Side-chain variants of a minibinder against a Chloroflexota DUF309 domain-containing protein

Target sequence: MPPHAVDGIRLFNAGQYWRAHEALEAAWREEPGAVRDLYRGILQAGVVYLHIERGNLPGALKVYHRCRRWLALYPDVCRGVDVAKLRLDLDHAVEEARRLGVNGIGEFDRALFKPVEVR

Starting binder, 91 residues: QNNYDFDFEQFMRDYLGDDFDELFSKEEIERLAEKLVALARAAEGLPPDHKISEDEFEDAFNSNRVSKAELIEAFGSGMEKAAKEFFLFFI

Computed backbone of the complex, before any changes:
Amino acid sequence: MPPHAVDGIRLFNAGQYWRAHEALEAAWREEPGAVRDLYRGILQAGVVYLHIERGNLPGALKVYHRCRRWLALYPDVCRGVDVAKLRLDLDHAVEEARRLGVNGIGEFDRALFKPVEVR
Amino acid sequence: QNNYDFDFEQFMRDYLGDDFDELFSKEEIERLAEKLVALARAAEGLPPDHKISEDEFEDAFNSNRVSKAELIEAFGSGMEKAAKEFFLFFI
Repeated sequence: MPPHAVDGIRLFNAGQYWRAHEALEAAWREEPGAVRDLYRGILQAGVVYLHIERGNLPGALKVYHRCRRWLALYPDVCRGVDVAKLRLDLDHAVEEARRLGVNGIGEFDRALFKPVEVR
Repeated sequence: QNNYDFDFEQFMRDYLGDDFDELFSKEEIERLAEKLVALARAAEGLPPDHKISEDEFEDAFNSNRVSKAELIEAFGSGMEKAAKEFFLFFI
């Protein structure tokens, strides 16, 4: 896995979603092959979590729908990334954010922001 | 409005958050809208007077045909962070 993708996943797993986005964007721009949009899917998953943290449910939902389209392109494991887990974790966090709604999103359990698993 | 068929201000608030109104005057919002619509039309191959839909606008910025530098220039001096926040939603 490229250095910028390794660094981006490390930052994602540390909950630093803004910085993770910058690193994964660099990996996305440098990737010439079909896996390019895997990095875009991962960075957008971090953006979803960032918007949930900020209480911006409409923004989180807009990014979530785009993120799912990118992640749907890849098998369950791709470049060592457990994409199946990422899709499920992302869906679970968004389902809870929707359940809480704009008025309850301040009570969101941040433990639902699961790390990206690299195998 | 003749340039777009959606609530541009609400669209930007959804992306930039509640601070949007503190970042931009009414005149700056109108100028920003003109610049972003022009970039979106060019990215989608649309005529310069095309009334752009919300979907067309979003697709333009998802396309990777508008560079980060072009967005920073459109947002203007002192607004680089806002341009990067906007960019973050699409790439």

The site on the DUF309 domain-containing protein was largely helical. It combined aromatic and aliphatic residues (W18, H21, W28, V47, H51, V63) with basic ones (R40, R54, K62, R66) and the acidic E25. The binder met it with helix 5 and the terminal I91, supported by helices 1, 3 and 4 and the loop residue N64. All structures and binding outcomes described here were predicted by computer, not measured. Each design was made from, and compared with, the best one so far, called the reference.

The swap E85Q, in binder helix 5, decreased predicted affinity. E85 had rested against target W18 and formed a salt bridge with target R54. Glutamine has a similar shape without the charge, but the variant could not be placed reliably on the target, so the cause remained uncertain.

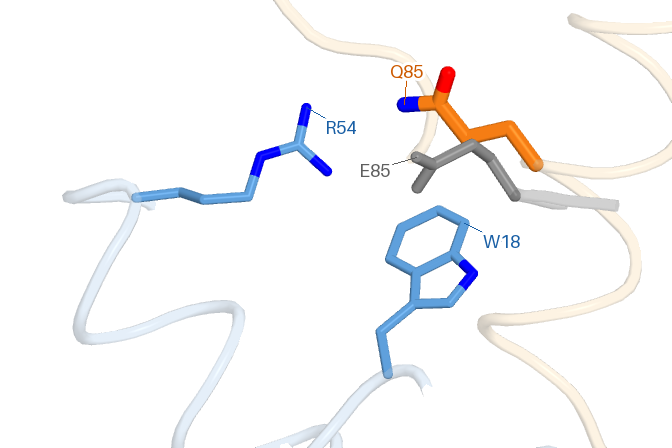
Binder swap E85Q near target W18 and R54, with the old side chain in gray, the new one in orange and target residues in blue. Each close-up shows one of several predicted models, with close polar atoms joined by dashes; some don't hold up in repeat predictions, and the text doesn't count them.

Y15V+L16Y, in helix 1, gave a far poorer predicted binder. Binder Y15 had lain against target K62 and hydrogen-bonded to R66, whereas L16 had no consistent partner. One side chain shrank as its neighbor grew, and with no dependable model of the complex, neither could be singled out.

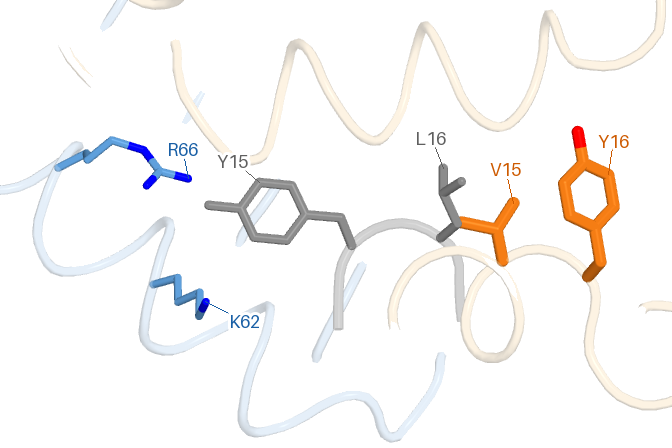
Y15V+L16Y laid onto the earlier design's pose, with target K62 and R66.

I91Q was predicted to be harmful. The terminal isoleucine had packed against target W28, whose broad indole ring suits a nonpolar partner. A polar amide presumably fitted that surface less well, although the variant's binding geometry was unresolved.

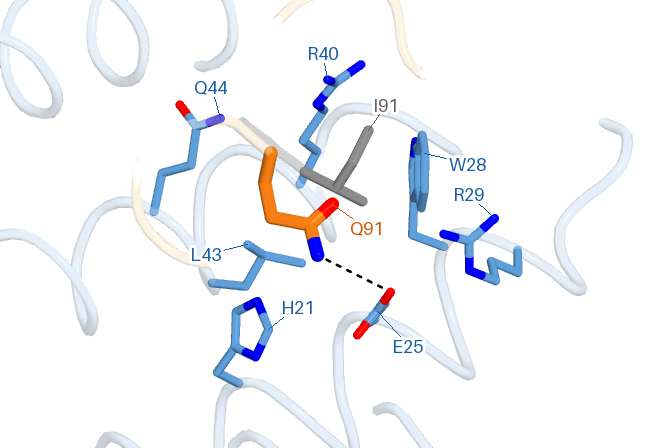
I91Q among target residues including W28, R40 and Q44.

L88A, in helix 5, was expected to enhance affinity greatly. Leucine had contacted target W18, H21 and V47, and alanine kept W18 and H21. New backbone hydrogen bonds appeared elsewhere, joining binder D14 to target G59, F90 to Q44, and I91 to R40. This suggested that leucine had been too bulky, and that a methyl group let the binder settle more closely into the site. The design became the reference.

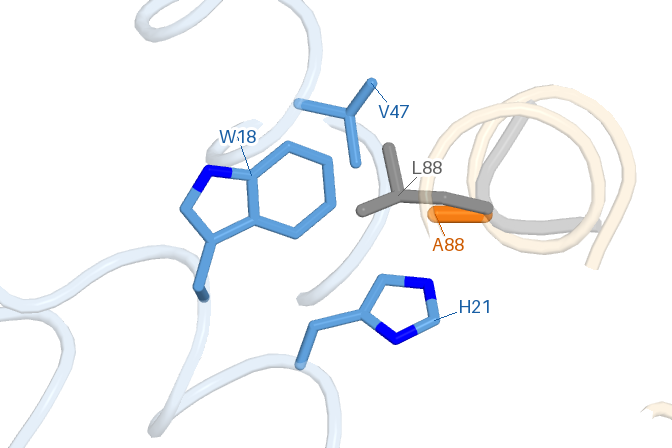
L88A beside target W18, H21 and V47.

The loop swap D19H was predicted to be harmless but brought no gain, and it was not kept. Aspartate had formed a salt bridge with target R54, while histidine found no lasting partner. New contacts may have offset the loss: binder D14 and K84 packed against target P58 and W18, respectively, and binder E58 paired with target R66.

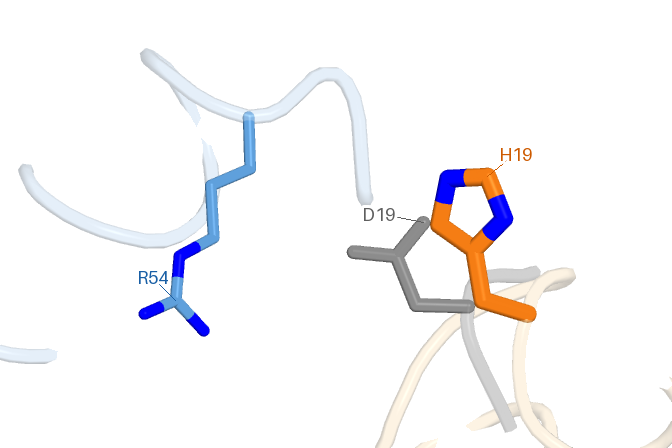
D19H beside target R54.

For D14N, in helix 1, the predicted effect was negative. D14 had made backbone hydrogen bonds with target N56 and G59, and had engaged K62 through both packing and a salt bridge. Asparagine merely lay against N56, and the bond from binder F90 to target Q44 also disappeared. The breadth of these losses pointed to a shift in how the binder sat, beyond the removal of a charge.

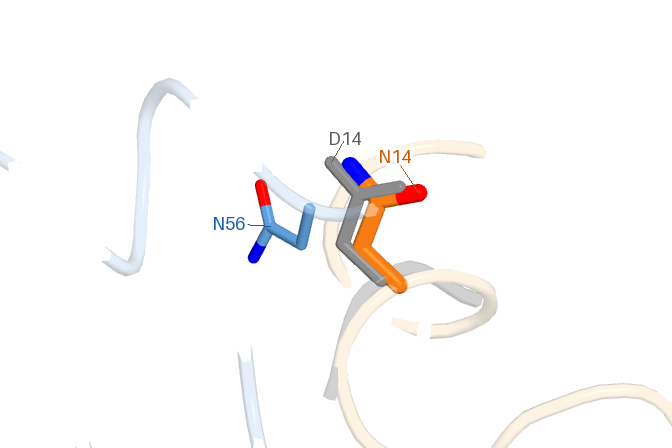
D14N near target N56, with the old binder laid onto the new pose.

E54D+F90I sharply decreased predicted affinity. Binder E54, in helix 3, had only grazed target K62. F90 had bonded through its backbone to target R40 and Q44 and packed against R66, a contact that suits a flat aromatic ring. Loss of that ring was a plausible cause, but the swaps were not separated and no reliable complex emerged.

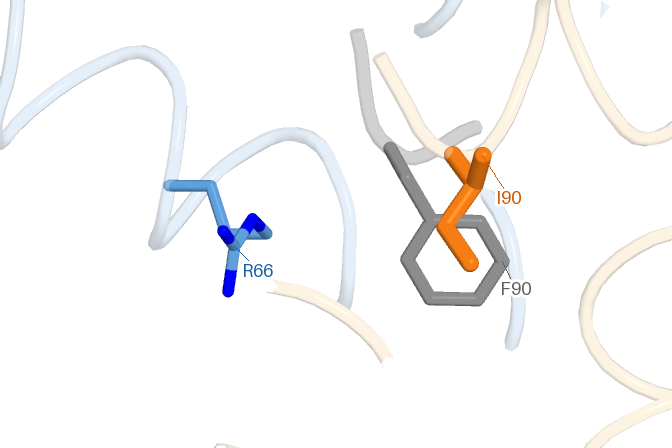
F90I beside target R66.

L16F+N62S was a better predicted binder, and both swaps were carried forward. Binder L16 had made a backbone hydrogen bond to target R54, whereas F16 only brushed N56. In helix 3, the smaller S62 preserved the backbone bond to target R40. Elsewhere, binder Y15 gained a backbone bond to target N56 and E58 a salt bridge to R66, while F89 lost contact with V63. The benefit may therefore have been indirect, and it could not be assigned to either swap.

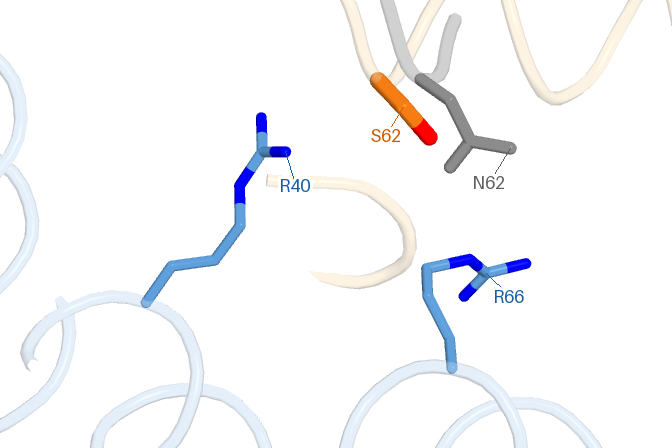
N62S with target R40 and R66.

K68L+I91V was predicted to be very harmful. Binder K68, in helix 4, had formed a salt bridge with target E25, which the uncharged leucine could not replace. V91 still touched target W28, but its backbone bonded to H21 instead of R40 and Q44. Both the lost charge pair and the rearranged terminus could have contributed.

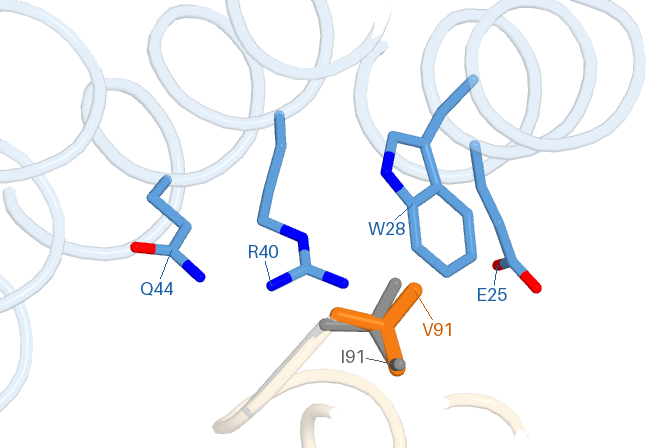
I91V from the double swap, with target E25, W28, R40 and Q44.

F90Y was expected to reduce affinity. Tyrosine stayed against target R66 and added a backbone bond to R40. Binder Y15, E58 and F89 gained contacts with target H51, K62 and G59, respectively, but binder D14 lost its hold on G59 and K62. Accommodating the extra hydroxyl may have shifted the interface at the expense of D14.

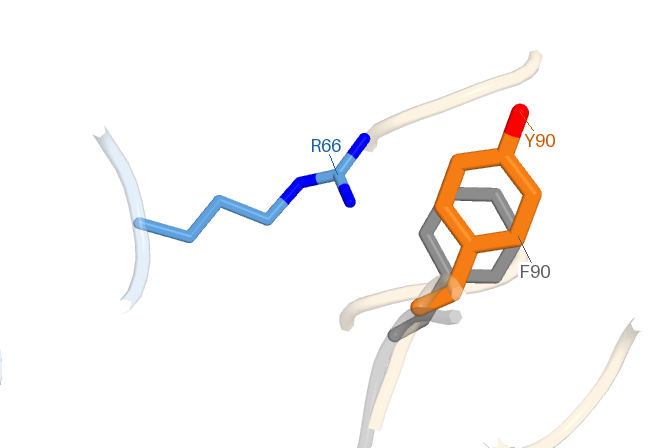
F90Y beside target R66.

With I91V alone, predicted affinity decreased. Valine retained the packing against target W28 and the backbone bonds to R40 and Q44, so the contacts offered no clear explanation; being one carbon smaller, it perhaps covered the indole less fully. The penalty was milder than for K68L+I91V, implying that removal of binder K68 had carried its own cost.

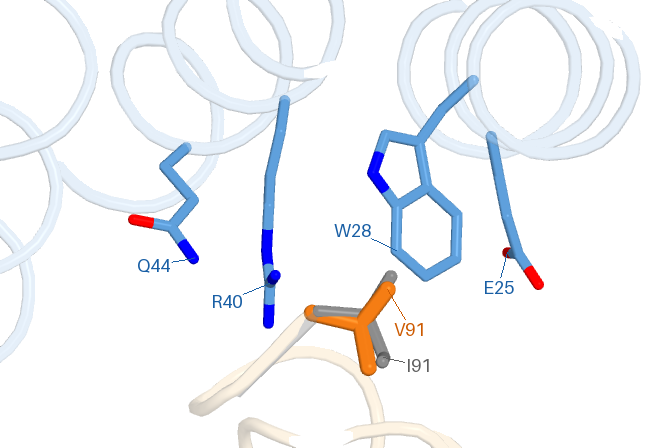
I91V with target E25, W28, R40 and Q44.

The predicted effect of Y15H+N64L was strongly negative. Histidine kept the backbone bond to target N56 but lost tyrosine's contacts with K62 and R66. L64 lay against target W28, as asparagine had. Binder F89 regained target V63, while F87 parted from E25. These changes did not establish which swap was responsible.

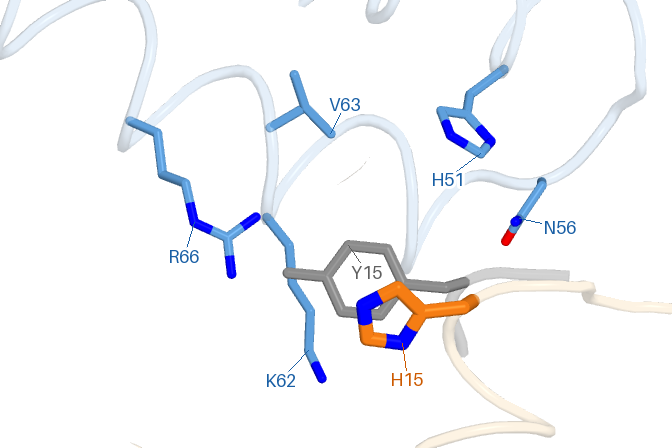
Y15H with target H51, N56, K62, V63 and R66.

Y15V alone increased predicted affinity and entered the reference. Valine gave up tyrosine's hydrogen bonds and its packing against target K62, and only skimmed H51 and N56. However, binder F11 and F89 now packed against K62, and F89 also reached G59, although the bond from binder D14 to G59 and the packing of F90 against R66 were lost. A compact nonpolar residue may have made room for the neighboring phenylalanines. In hindsight, this cast suspicion on L16Y in Y15V+L16Y, though that design had a different background.

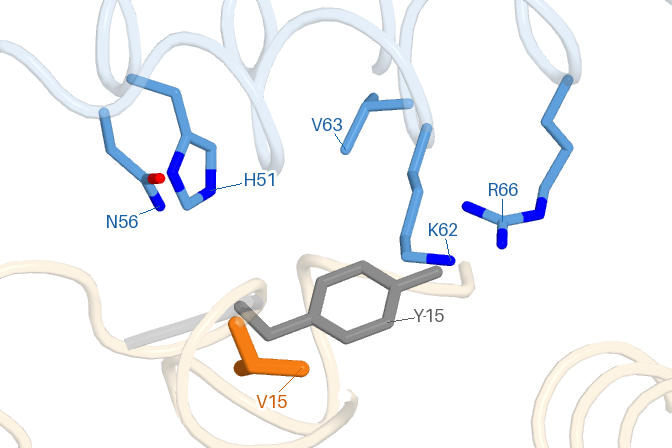
Y15V with target H51, N56, K62, V63 and R66.

I91Y produced a much poorer predicted binder. Tyrosine lay against target W28 and R40, but the backbone bonds to R40 and Q44 gave way to one with H21, and binder N64 lost a hydrogen bond to target R29. The large ring probably displaced the terminus. Together with glutamine and valine, it suggested a position sensitive to both size and polarity.

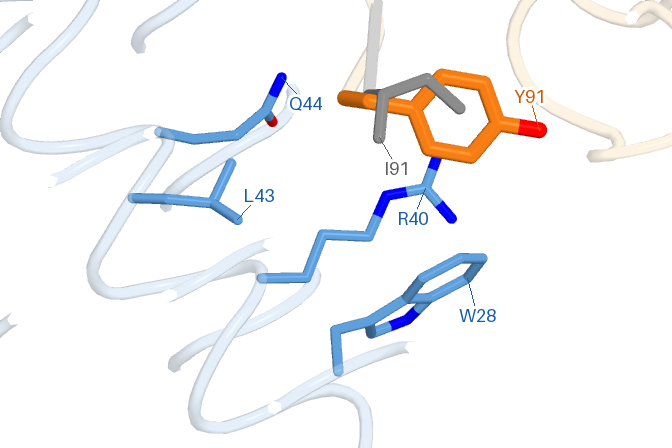
I91Y with target W28, R40, L43 and Q44.

K84Y+F89W, both in helix 5, was expected to reduce affinity. Y84 kept lysine's contact with target W18 and added a hydrogen bond to H21. W89 reproduced phenylalanine's packing against target H51, G59, K62 and V63 and its backbone bond to R66. Yet binder F11 and E54 lost target K62, and D14 lost P58. The added bulk may have pushed helices 1 and 3 away, though neither swap was tested alone.

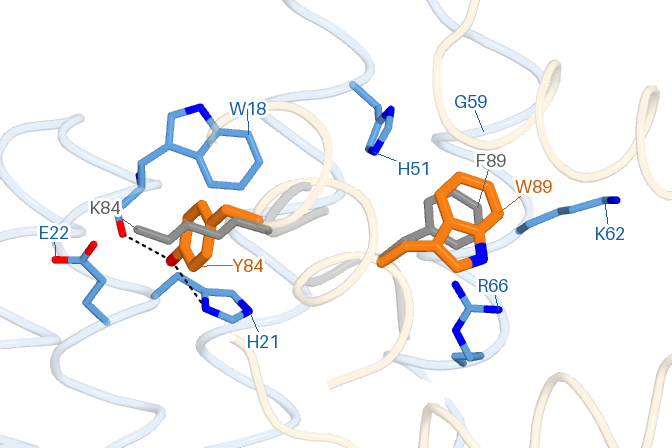
K84Y+F89W among target residues including W18, H21, H51, G59 and K62.

E85S left predicted affinity essentially unchanged and was not adopted. Serine lost the salt bridge to target R54 and most of the contact with W18, while binder S62 gained a hydrogen bond to target R66. The bridge thus appeared dispensable in this reference, so charge loss alone was an unconvincing explanation for the earlier E85Q result.

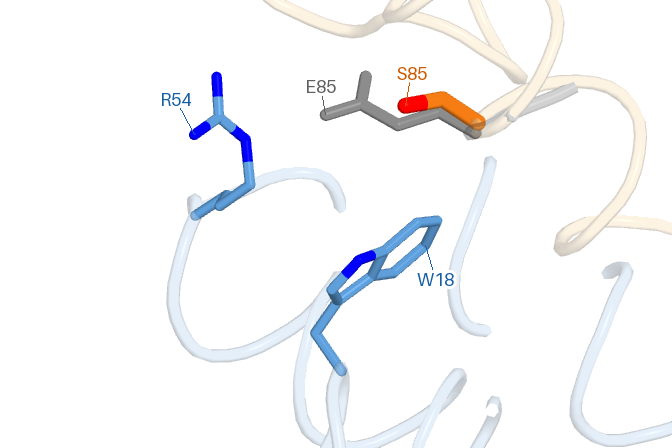
E85S beside target W18 and R54.

The predicted effect of D14T was neutral, and the reference was retained. Threonine lost the salt bridge to target K62 but preserved the backbone bond to N56 and the packing against P58 and K62. Binder E58 switched from target R66 to K62, possibly compensating. The contrast with D14N suggested that the seating of this residue mattered more than its charge.

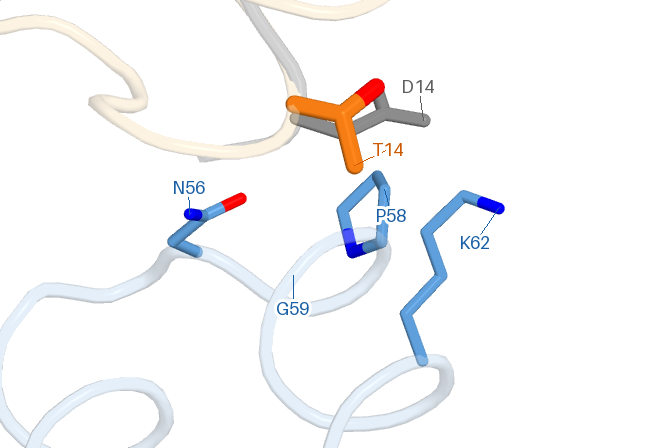
D14T with target N56, P58, G59 and K62.

The best design overall was Y15V+L16F+N62S+L88A, a far better predicted binder than the start, with a confidently modelled interface. Its sequence was: QNNYDFDFEQFMRDVFGDDFDELFSKEEIERLAEKLVALARAAEGLPPDHKISEDEFEDAFSSNRVSKAELIEAFGSGMEKAAKEFFAFFI

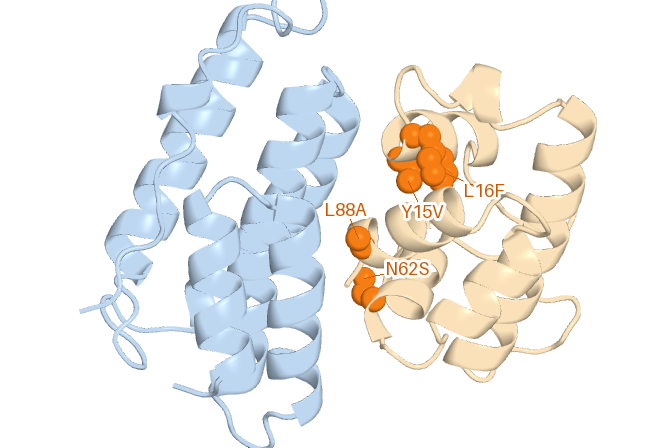
The final complex, with the target in pale blue, the binder in pale orange and side chains differing from the start as orange spheres.

Taken together, the predictions favored an interface carried by binder helix 5 and the terminus, with closely matched side-chain sizes. They preferred a small alanine at 88 against target W18 and H21, phenylalanine at 90 with its backbone near R40 and Q44, and isoleucine at 91 against W28. The best design also kept phenylalanine at 89 across target H51, G59, K62 and V63. In helix 1, the predictions favored a compact valine at 15 and accepted aspartate or threonine at 14, while F16 and S62 were supported only as a pair.

Around this core, the predictions favored keeping binder K68 opposite target E25. Acidic E54 and E58 complemented target K62 and R66, whereas individual salt bridges to R54 appeared expendable. The changes to avoid were extra bulk at 88, tyrosine at 90, larger aromatics at 84 and 89 together, amides in place of the acids at 14 and 85, and a smaller, polar or aromatic residue at 91.